Side chains at an antibody interface with eIF3m

The target was eukaryotic translation initiation factor 3 subunit M (eIF3m) from Schizosaccharomyces pombe, represented by this sequence: DDEQSFAFLLEAVKMDNSTADEAVRELVQRAVNSPKYFFFDDIVTLPPVQQLEQSTLQLLGILSGGMTDDYVSWVAENHAHCQHQKFDEDAIARKMKLLTIASLATQAPNNTLSYGDVAKSLKIDENEVELWIIDVIRAGLVEGRMSQLTKTLSIHRSSY

The starting binder was this antibody Fv: VH: QVTLVESGGGVVQPGRSLRLSCAFSGFSLSDRGVAVGWIRQAPGKGLEWVANIYWNDDKFYNPALKSRFTISRDNSKNTLYLQMNSLRAEDTAVYFCARLDLSYFDYWGQGTTVTVSS VL: DIQMTQSPSFLSASVGDRVSITCKASQSIWSYVAWYQQKPGKAPKLLIYAASSLQSGVPDRFSGSGSGTDFTLTISSLQPEDFATYYCQQTYSHPRTFGQGTKLEIK

Folding the sequences together gives this model.
């Protein structure tokens, strides 16, 4: 079971600062590629993770606190690194869009996030925004209600 | 309408310095995700990448040029710069500025000519 | 550094011909290749990105193919305005490098 094996690996690395380099790299690879893992503060702070390549640390920093534009700029200079580390560039791009919406939701004034602000931040057409909001809600990162009349998301809770 | 216009080229003696400028319209260097760079072309030769700079001030250089060339920007003037020091005859080229989209140069200026000659 | 080797260096063809220009990378670069057209005295113009994607505003007679180390730019029906030098570029690894160019001359 891939999810049980990932959870076991994460706990092993958390409990043992001397975890083998190969296991640490597998943890990072699986985390960045996973469509279901979003909380990178737990990984970036681990001492054996901090010994990895600067490019990998930059990516983990973007995943823990950055936006889509940070990732797009980083990946444009790191295609070879992604191939060597077996990082799935498209999976990470999708994750970054979800994390960006979650970050915008946390910061939204009056708990209201406009579709226009999402479209600008993700650099997508406004007509695509609702599908991304559905995905971020399904991922459990945001709770709220969409209004097609006002083209807004009213935020009830943000976990991110 | 995206445009890029280079300036500052000219004839210069070896060992001297020159600063090139590139002015933009149709986009801003302060916009998130924006990247621009320099590419050069020696007479009768192909294209050679020089350097890129990103909206967050991250900079990337061709290693062969990094010790002598510096890329920079002034967001208030919407202008990109290339400082070229200790110029050599082999630096003679047309210098283009260009906008990066993802990894690819989608809009280019018309270039400015630098000639390094005694 | 990754070398990009173009073939042929020079190509002469007639209007209406189908022509192909190849680019070989010194190691696998997957699909991280762009193609540019440069007319005399002008700046390069992006034609193809990601090996096979057509840039907006470029005529669909231009196409790109390949992955790994071998890449091809094809013009399906050559037009008089296609006289130019063509460059491939890898965007996989630093430094970004260009092929040496292929000069296409229209008979």
């Amino acid at each position: 079971d891939d999810e049980q094996s990932f959870a076991f690996l994460l706990e092993a690395v958390k409990m043992d600062n001397s975890t083998a380099d190969e296991a640490v790299r597998e943890l990072v690879q699986r985390a960045v590629n996973s469509p279901k893992y979003f909380f990178f503060d737990d990984i970036v702070t681990l001492p054996p993770v901090q010994q990895l390549e600067q490019s990998t640390l930059q990516l983990l920093g973007i995943l823990s606190g950055g936006m889509t534009d940070d990732y797009v700029s980083w990946v444009a200079e790191n295609h070879a690194h992604c191939q060597h580390q077996k990082f799935d560039e498209d999976a990470i791009a999708r994750k970054m869009k979800l994390l960006t919406i979650a970050s915008l939701a946390t910061q939204a004034p009056n708990n209201t996030l406009s579709y226009g602000d999402v479209a600008k931040s993700l650099k997508i057409d406004e007509n695509e925004v609702e599908l991304w909001i559905i995905d971020v809600i399904r991922a459990g990162l945001v709770e709220g209600r969409m209004s097609q009349l006002t083209k807004t998301l009213s935020i009830h809770r943000s976990s991110y | 309408q995206v445009t890029l216009v280079e300036s500052g080229g000219g004839v210069v003696q070896p060992g001297r310095s020159l600063r090139l400028s590139c002015a933009f319209s149709g986009f801003s260097l302060s916009d998130r995700g924006v990247a621009v760079g320099w590419i050069r072309q020696a007479p009768g030769k192909g294209l050679e990448w020089v350097a890129n700079i990103y909206w967050n001030d991250d900079k990337f250089y061709n290693p062969a040029l990094k010790s002598r060339f510096t890329i920079s920007r002034d967001n208030s003037k919407n202008t990109l710069y290339l400082q070229m020091n200790s110029l050599r005859a082999e630096d003679t080229a047309v210098y283009f500025c260009a906008r990066l989209d993802l990894s690819y140069f989608d809009y280019w200026g018309q270039g400015t000519t630098v000639t390094v000659s005694s | 550094d990754i070398q990009m080797t173009q073939s042929p260096s020079f190509l002469s063809a007639s209007v209406g011909d189908r022509v192909s220009i190849t680019c070989k990378a010194s190691q696998s670069i997957w699909s991280y290749v762009a193609w540019y057209q440069q007319k005399p005295g002008k700046a390069p113009k992006l034609l193809i990105y990601a090996a096979s994607s057509l840039q907006s505003g470029v005529p669909d007679r231009f196409s790109g193919s390949g992955s790994g180390t071998d890449f091809t730019l094809t013009i399906s029906s050559l037009q008089p305005e296609d006289f130019a030098t063509y460059y491939c570029q890898q965007t996989y690894s630093h430094p970004r490098t260009f092929g040496q160019g292929t000069k296409l001359e229209i008979k």

Binder residues are marked HC for heavy chain or LC for light chain, unmarked residues belong to the target, and numbering runs sequentially along each chain. Every structure and outcome here was computed rather than measured.

The site was a largely helical surface from D69 to E89. At one end, HC R32 formed salt bridges with D69 and D70, while HC W55 lay against both and hydrogen bonded to S73. In the middle, E77 took hydrogen bonds from HC N52, HC Y54 and LC H94, and a salt bridge from LC R96. Further along, LC aromatic rings covered H79, A80 and Q83. Each trial began from the best design so far, which we will call the baseline.

The first trial changed Y to K at LC position 92, and predicted affinity fell sharply. The tyrosine had rested against H79, A80 and Q83, with a hydrogen bond between its backbone and that of A80. With lysine, no reliable binding pose emerged. A flexible, charged chain was probably a poor substitute for a flat ring.

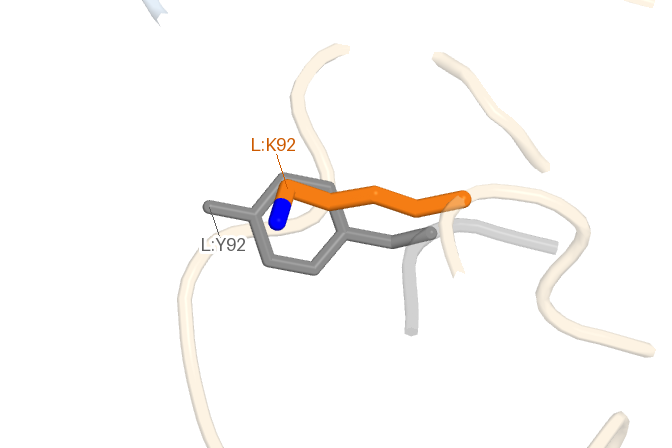
Y to K at LC 92 is shown with the old binder overlaid on the new pose and no target residue nearby; close-ups use gray for the old side chain, orange for the new and blue for the target. These views use one predicted model apiece and draw its polar contacts as dashes; the discussion ignores those that don't recur across predictions.

The second trial, Y to W at LC position 92, ranked far worse than the baseline. Tryptophan kept the aromatic character, yet the binder could not be placed with confidence. Its larger ring system may not have fitted where tyrosine met H79, A80 and Q83.

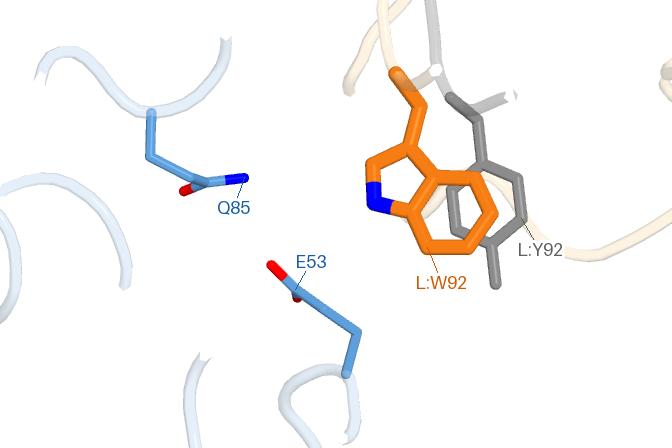
Y to W at LC 92 is overlaid in the new pose, beside target E53 and Q85.

The third trial combined F to Y at HC position 60 with W to Y at LC position 30. The pair ranked slightly better and became the baseline. At HC 60, either ring lay against E77. At LC 30, tyrosine kept the contact with Q83 and added a hydrogen bond to it. That bond may have helped, but neither mutation was tested alone.

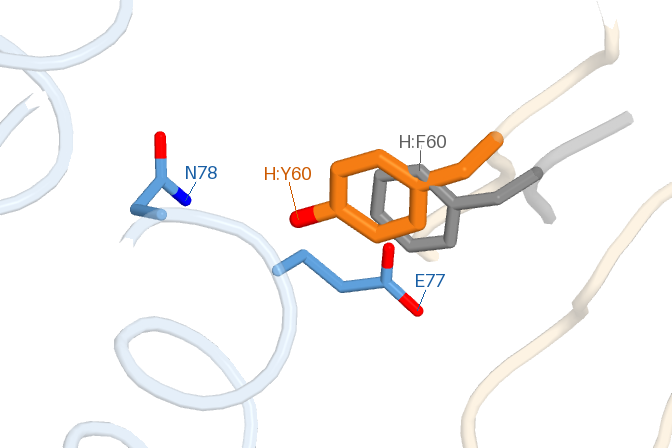
F to Y at HC 60 appears with target E77 and N78.

Next came R to Y at HC position 32, which underperformed badly in silico. Arginine had paired its positive charge with D69 and D70. Neutral tyrosine cannot form those salt bridges, which likely explains why the pose became uncertain.

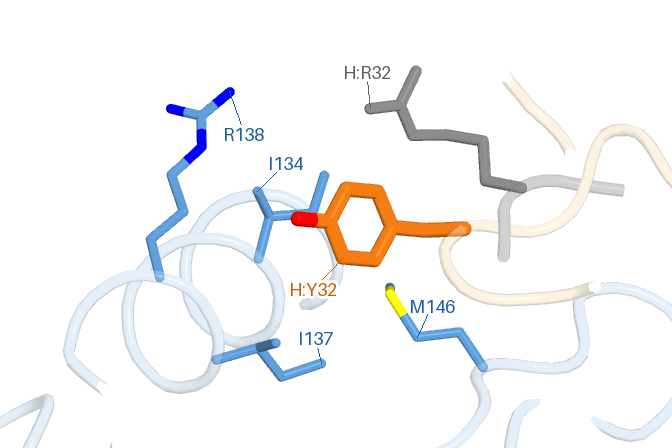
R to Y at HC 32 is overlaid in the new pose, among target I134, I137, R138 and M146.

With T to G at LC position 91, predicted affinity dropped steeply. Threonine had only grazed A76 and H79, so its contacts did not explain the loss of a dependable pose. Glycine may have loosened the loop carrying LC Y92, LC H94 and LC R96.

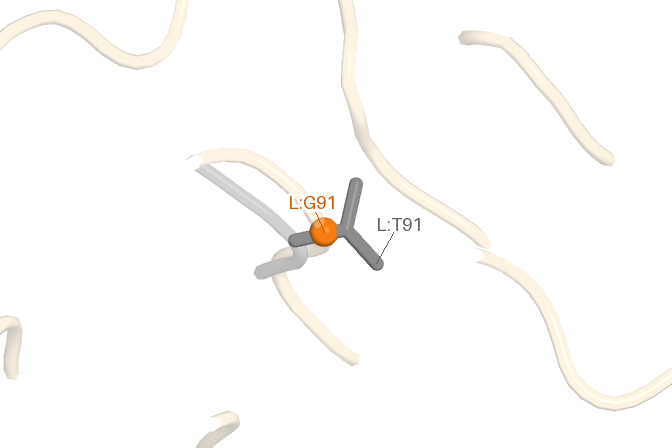
T to G at LC 91 is overlaid in the new pose, with no target residue in range.

The sixth trial changed Y to M at LC position 30 and ranked far worse. Tyrosine had offered Q83 both packing and a hydrogen bond, whereas methionine gave no convincing complex. Since tryptophan had also supported the pose without that bond, the aromatic ring was probably what mattered.

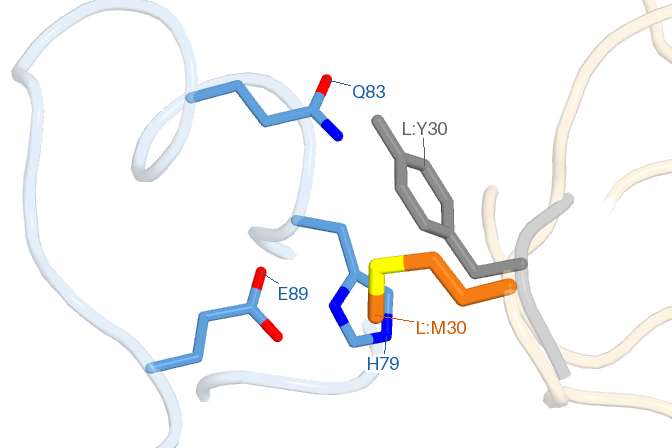
Y to M at LC 30 is overlaid in the new pose, near target H79, Q83 and E89.

The seventh trial changed L to Y at HC position 102. Predicted affinity rose, and the mutation was carried forward. From its place in the third HC binding loop, leucine had scarcely reached V72. Tyrosine lay across V72, V75, A76 and H79, suggesting that its ring covered a mostly nonpolar patch that leucine had left open.

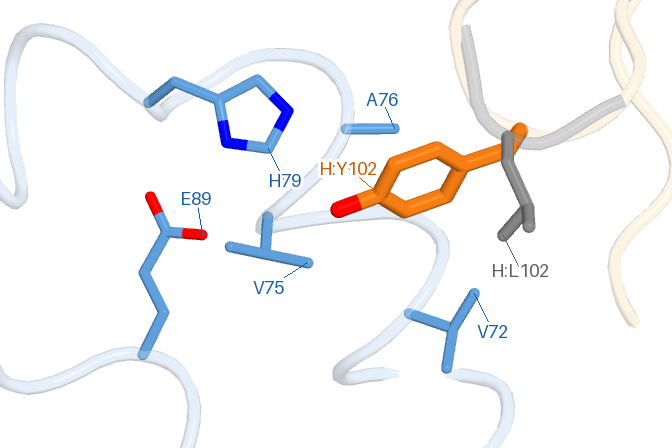
L to Y at HC 102 appears with target V72, V75, A76, H79 and E89.

Next door, S to N at HC position 103 left the ranking essentially level, and serine stayed. In this baseline, serine hydrogen bonded to the backbone of A76. Asparagine kept that bond, pressed against A76 and bonded to H79 as well. The cost of taking its amide out of water may have cancelled any gain.

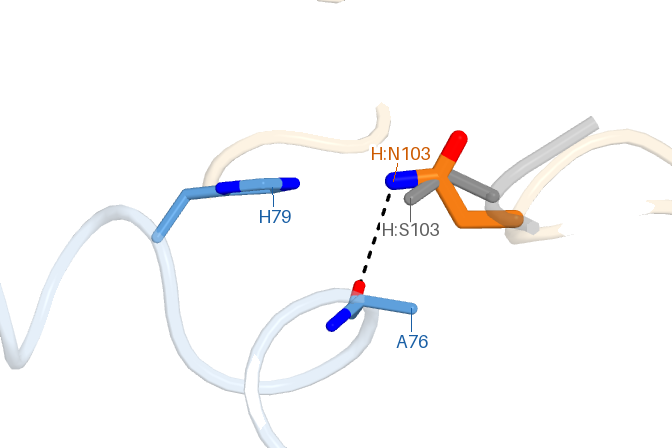
S to N at HC 103 appears with target A76 and H79.

The ninth trial, Y to D at LC position 32, underperformed by a wide margin in silico. Tyrosine had leaned on H79 and hydrogen bonded to both H79 and E89. Aspartate left the binder without a trustworthy placement, plausibly because it removed the ring and brought a negative charge toward E89.

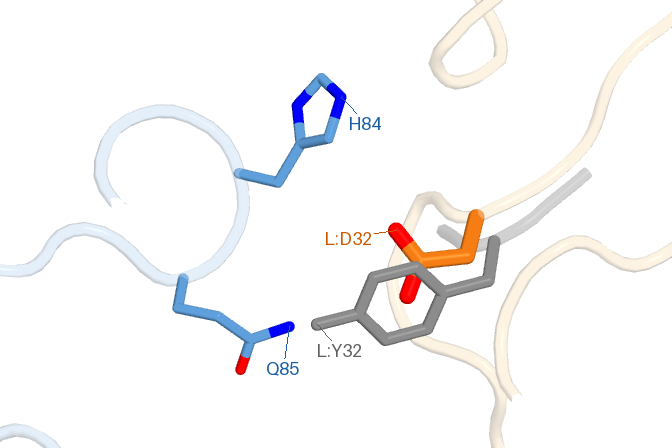
Y to D at LC 32 is overlaid in the new pose, beside target H84 and Q85.

When the mutation was Y to H at LC position 92, the design ranked worse. Histidine preserved the packing against H79 and A80 and the backbone bond, but no longer reached Q83. LC Y30 also lost its hydrogen bond to Q83, although HC S103 gained one to H79. The smaller ring seemed enough to hold the pose but too short to cover the whole patch.

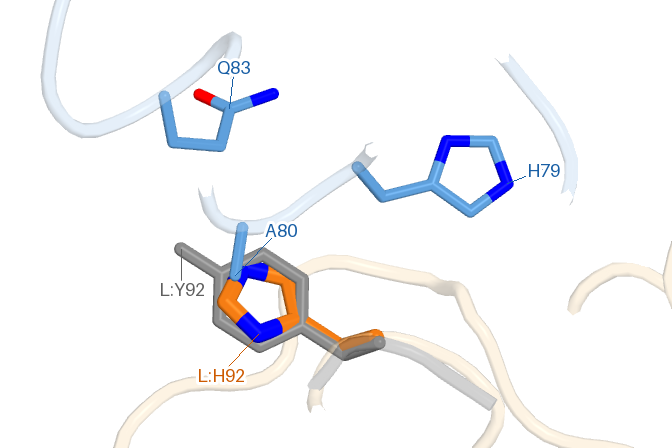
Y to H at LC 92 appears with target H79, A80 and Q83.

The eleventh trial, S to G at HC position 103, outperformed the baseline in silico and replaced it. The contacts did not account for this. Glycine gave up the hydrogen bond to A76 and only brushed that residue, while HC Y102 lost its packing against V75, A76 and H79. One possibility is that glycine let the loop adopt a less strained shape.

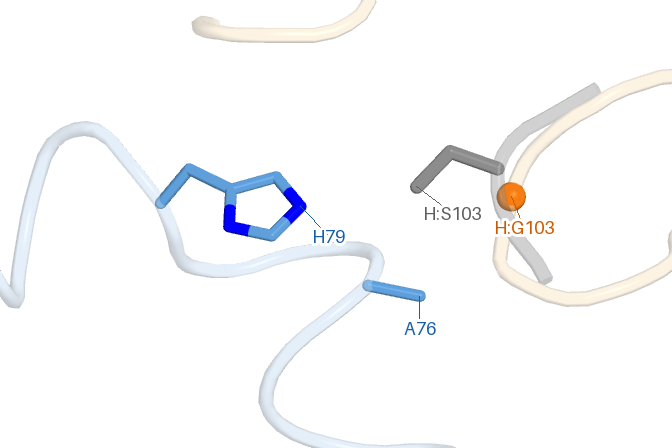
S to G at HC 103 appears with target A76 and H79.

The twelfth trial paired W to E at HC position 55 with Y to R at HC position 60, and predicted affinity fell a long way. Tryptophan had covered D69 and D70 and bonded to S73, while tyrosine had flanked E77. No credible pose remained. Glutamate beside two aspartates could have been repelled, but the effects of the two mutations could not be separated.

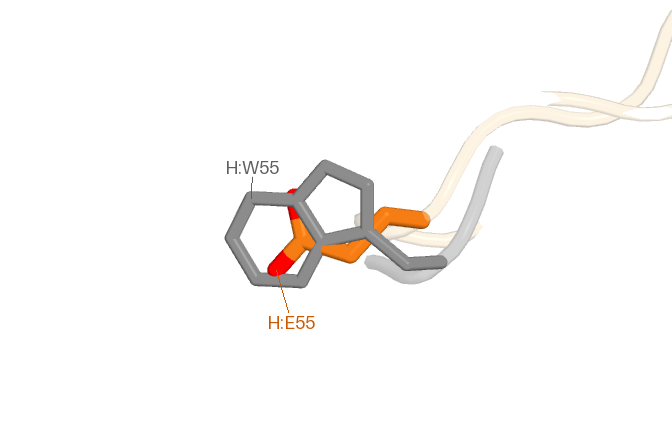
W to E at HC 55 is overlaid in the new pose, with no target residue close enough to draw.

Another pair, Y to N at HC position 60 and Y to I at LC position 92, ranked much worse. It removed one ring from E77 and another from H79, A80 and Q83, leaving the binding geometry in doubt. The sensitivity of LC 92 made isoleucine a suspect, though either mutation could have been responsible.

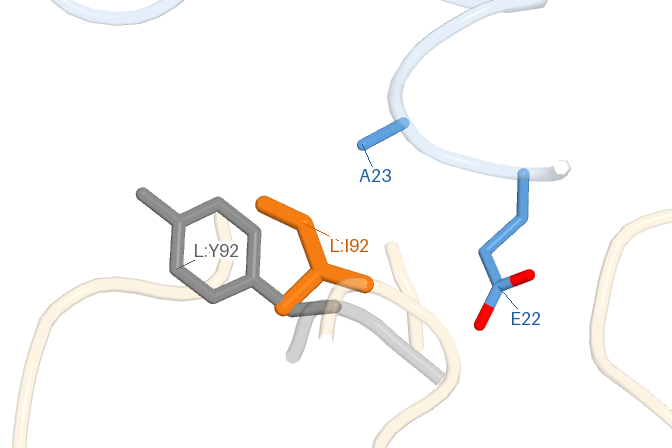
Y to I at LC 92 is overlaid in the new pose, near target E22 and A23.

The fourteenth trial changed G to V at HC position 103 and underperformed heavily in silico. Valine sat against A76, HC Y102 regained V75 and A76, and HC R32 gained a backbone hydrogen bond to K123. However, LC Y32 lost its bond to E89. Because asparagine had been tolerated here, size alone seemed an unlikely cause, and branching next to the backbone may have strained the loop.

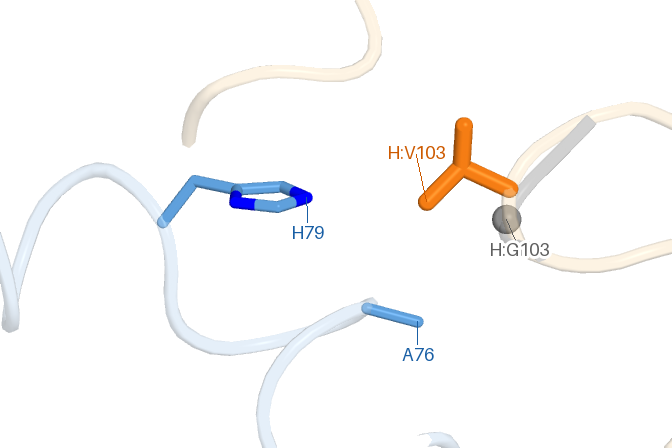
G to V at HC 103 appears with target A76 and H79.

The best design overall came from the eleventh trial: VH: QVTLVESGGGVVQPGRSLRLSCAFSGFSLSDRGVAVGWIRQAPGKGLEWVANIYWNDDKYYNPALKSRFTISRDNSKNTLYLQMNSLRAEDTAVYFCARLDYGYFDYWGQGTTVTVSS VL: DIQMTQSPSFLSASVGDRVSITCKASQSIYSYVAWYQQKPGKAPKLLIYAASSLQSGVPDRFSGSGSGTDFTLTISSLQPEDFATYYCQQTYSHPRTFGQGTKLEIK

It carried F to Y at HC position 60, L to Y at HC position 102, S to G at HC position 103 and W to Y at LC position 30. It ranked far better than the start, and its interface was predicted with confidence.

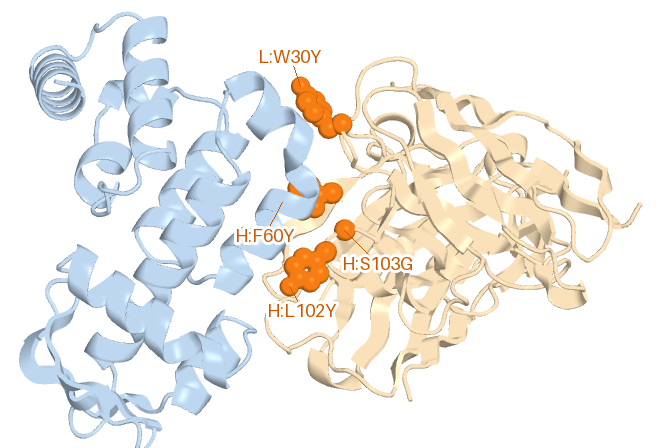
The whole final complex shows the target in pale blue, the binder in pale orange and the side chains that differ from the start as orange spheres.

So what did this target want from a binder? At D69 and D70, the predictions favored the positive charge of HC R32, with HC W55 alongside. Around E77, the best design kept HC N52, HC Y54, LC H94 and LC R96 as polar partners, none of them varied, plus a ring at HC 60. From H79 to E89, the predictions favored an aromatic residue at LC 30 and tyrosines at LC 32 and LC 92, with threonine retained at LC 91. Near V72 and A76, they favored tyrosine at HC 102 followed by glycine.

They argued against removing the charge at HC 32, placing acids beside the target's acids, resizing or removing the ring at LC 92, and putting glycine at LC 91 or valine at HC 103. As HC 103 showed, extra contacts alone did not ensure higher predicted affinity.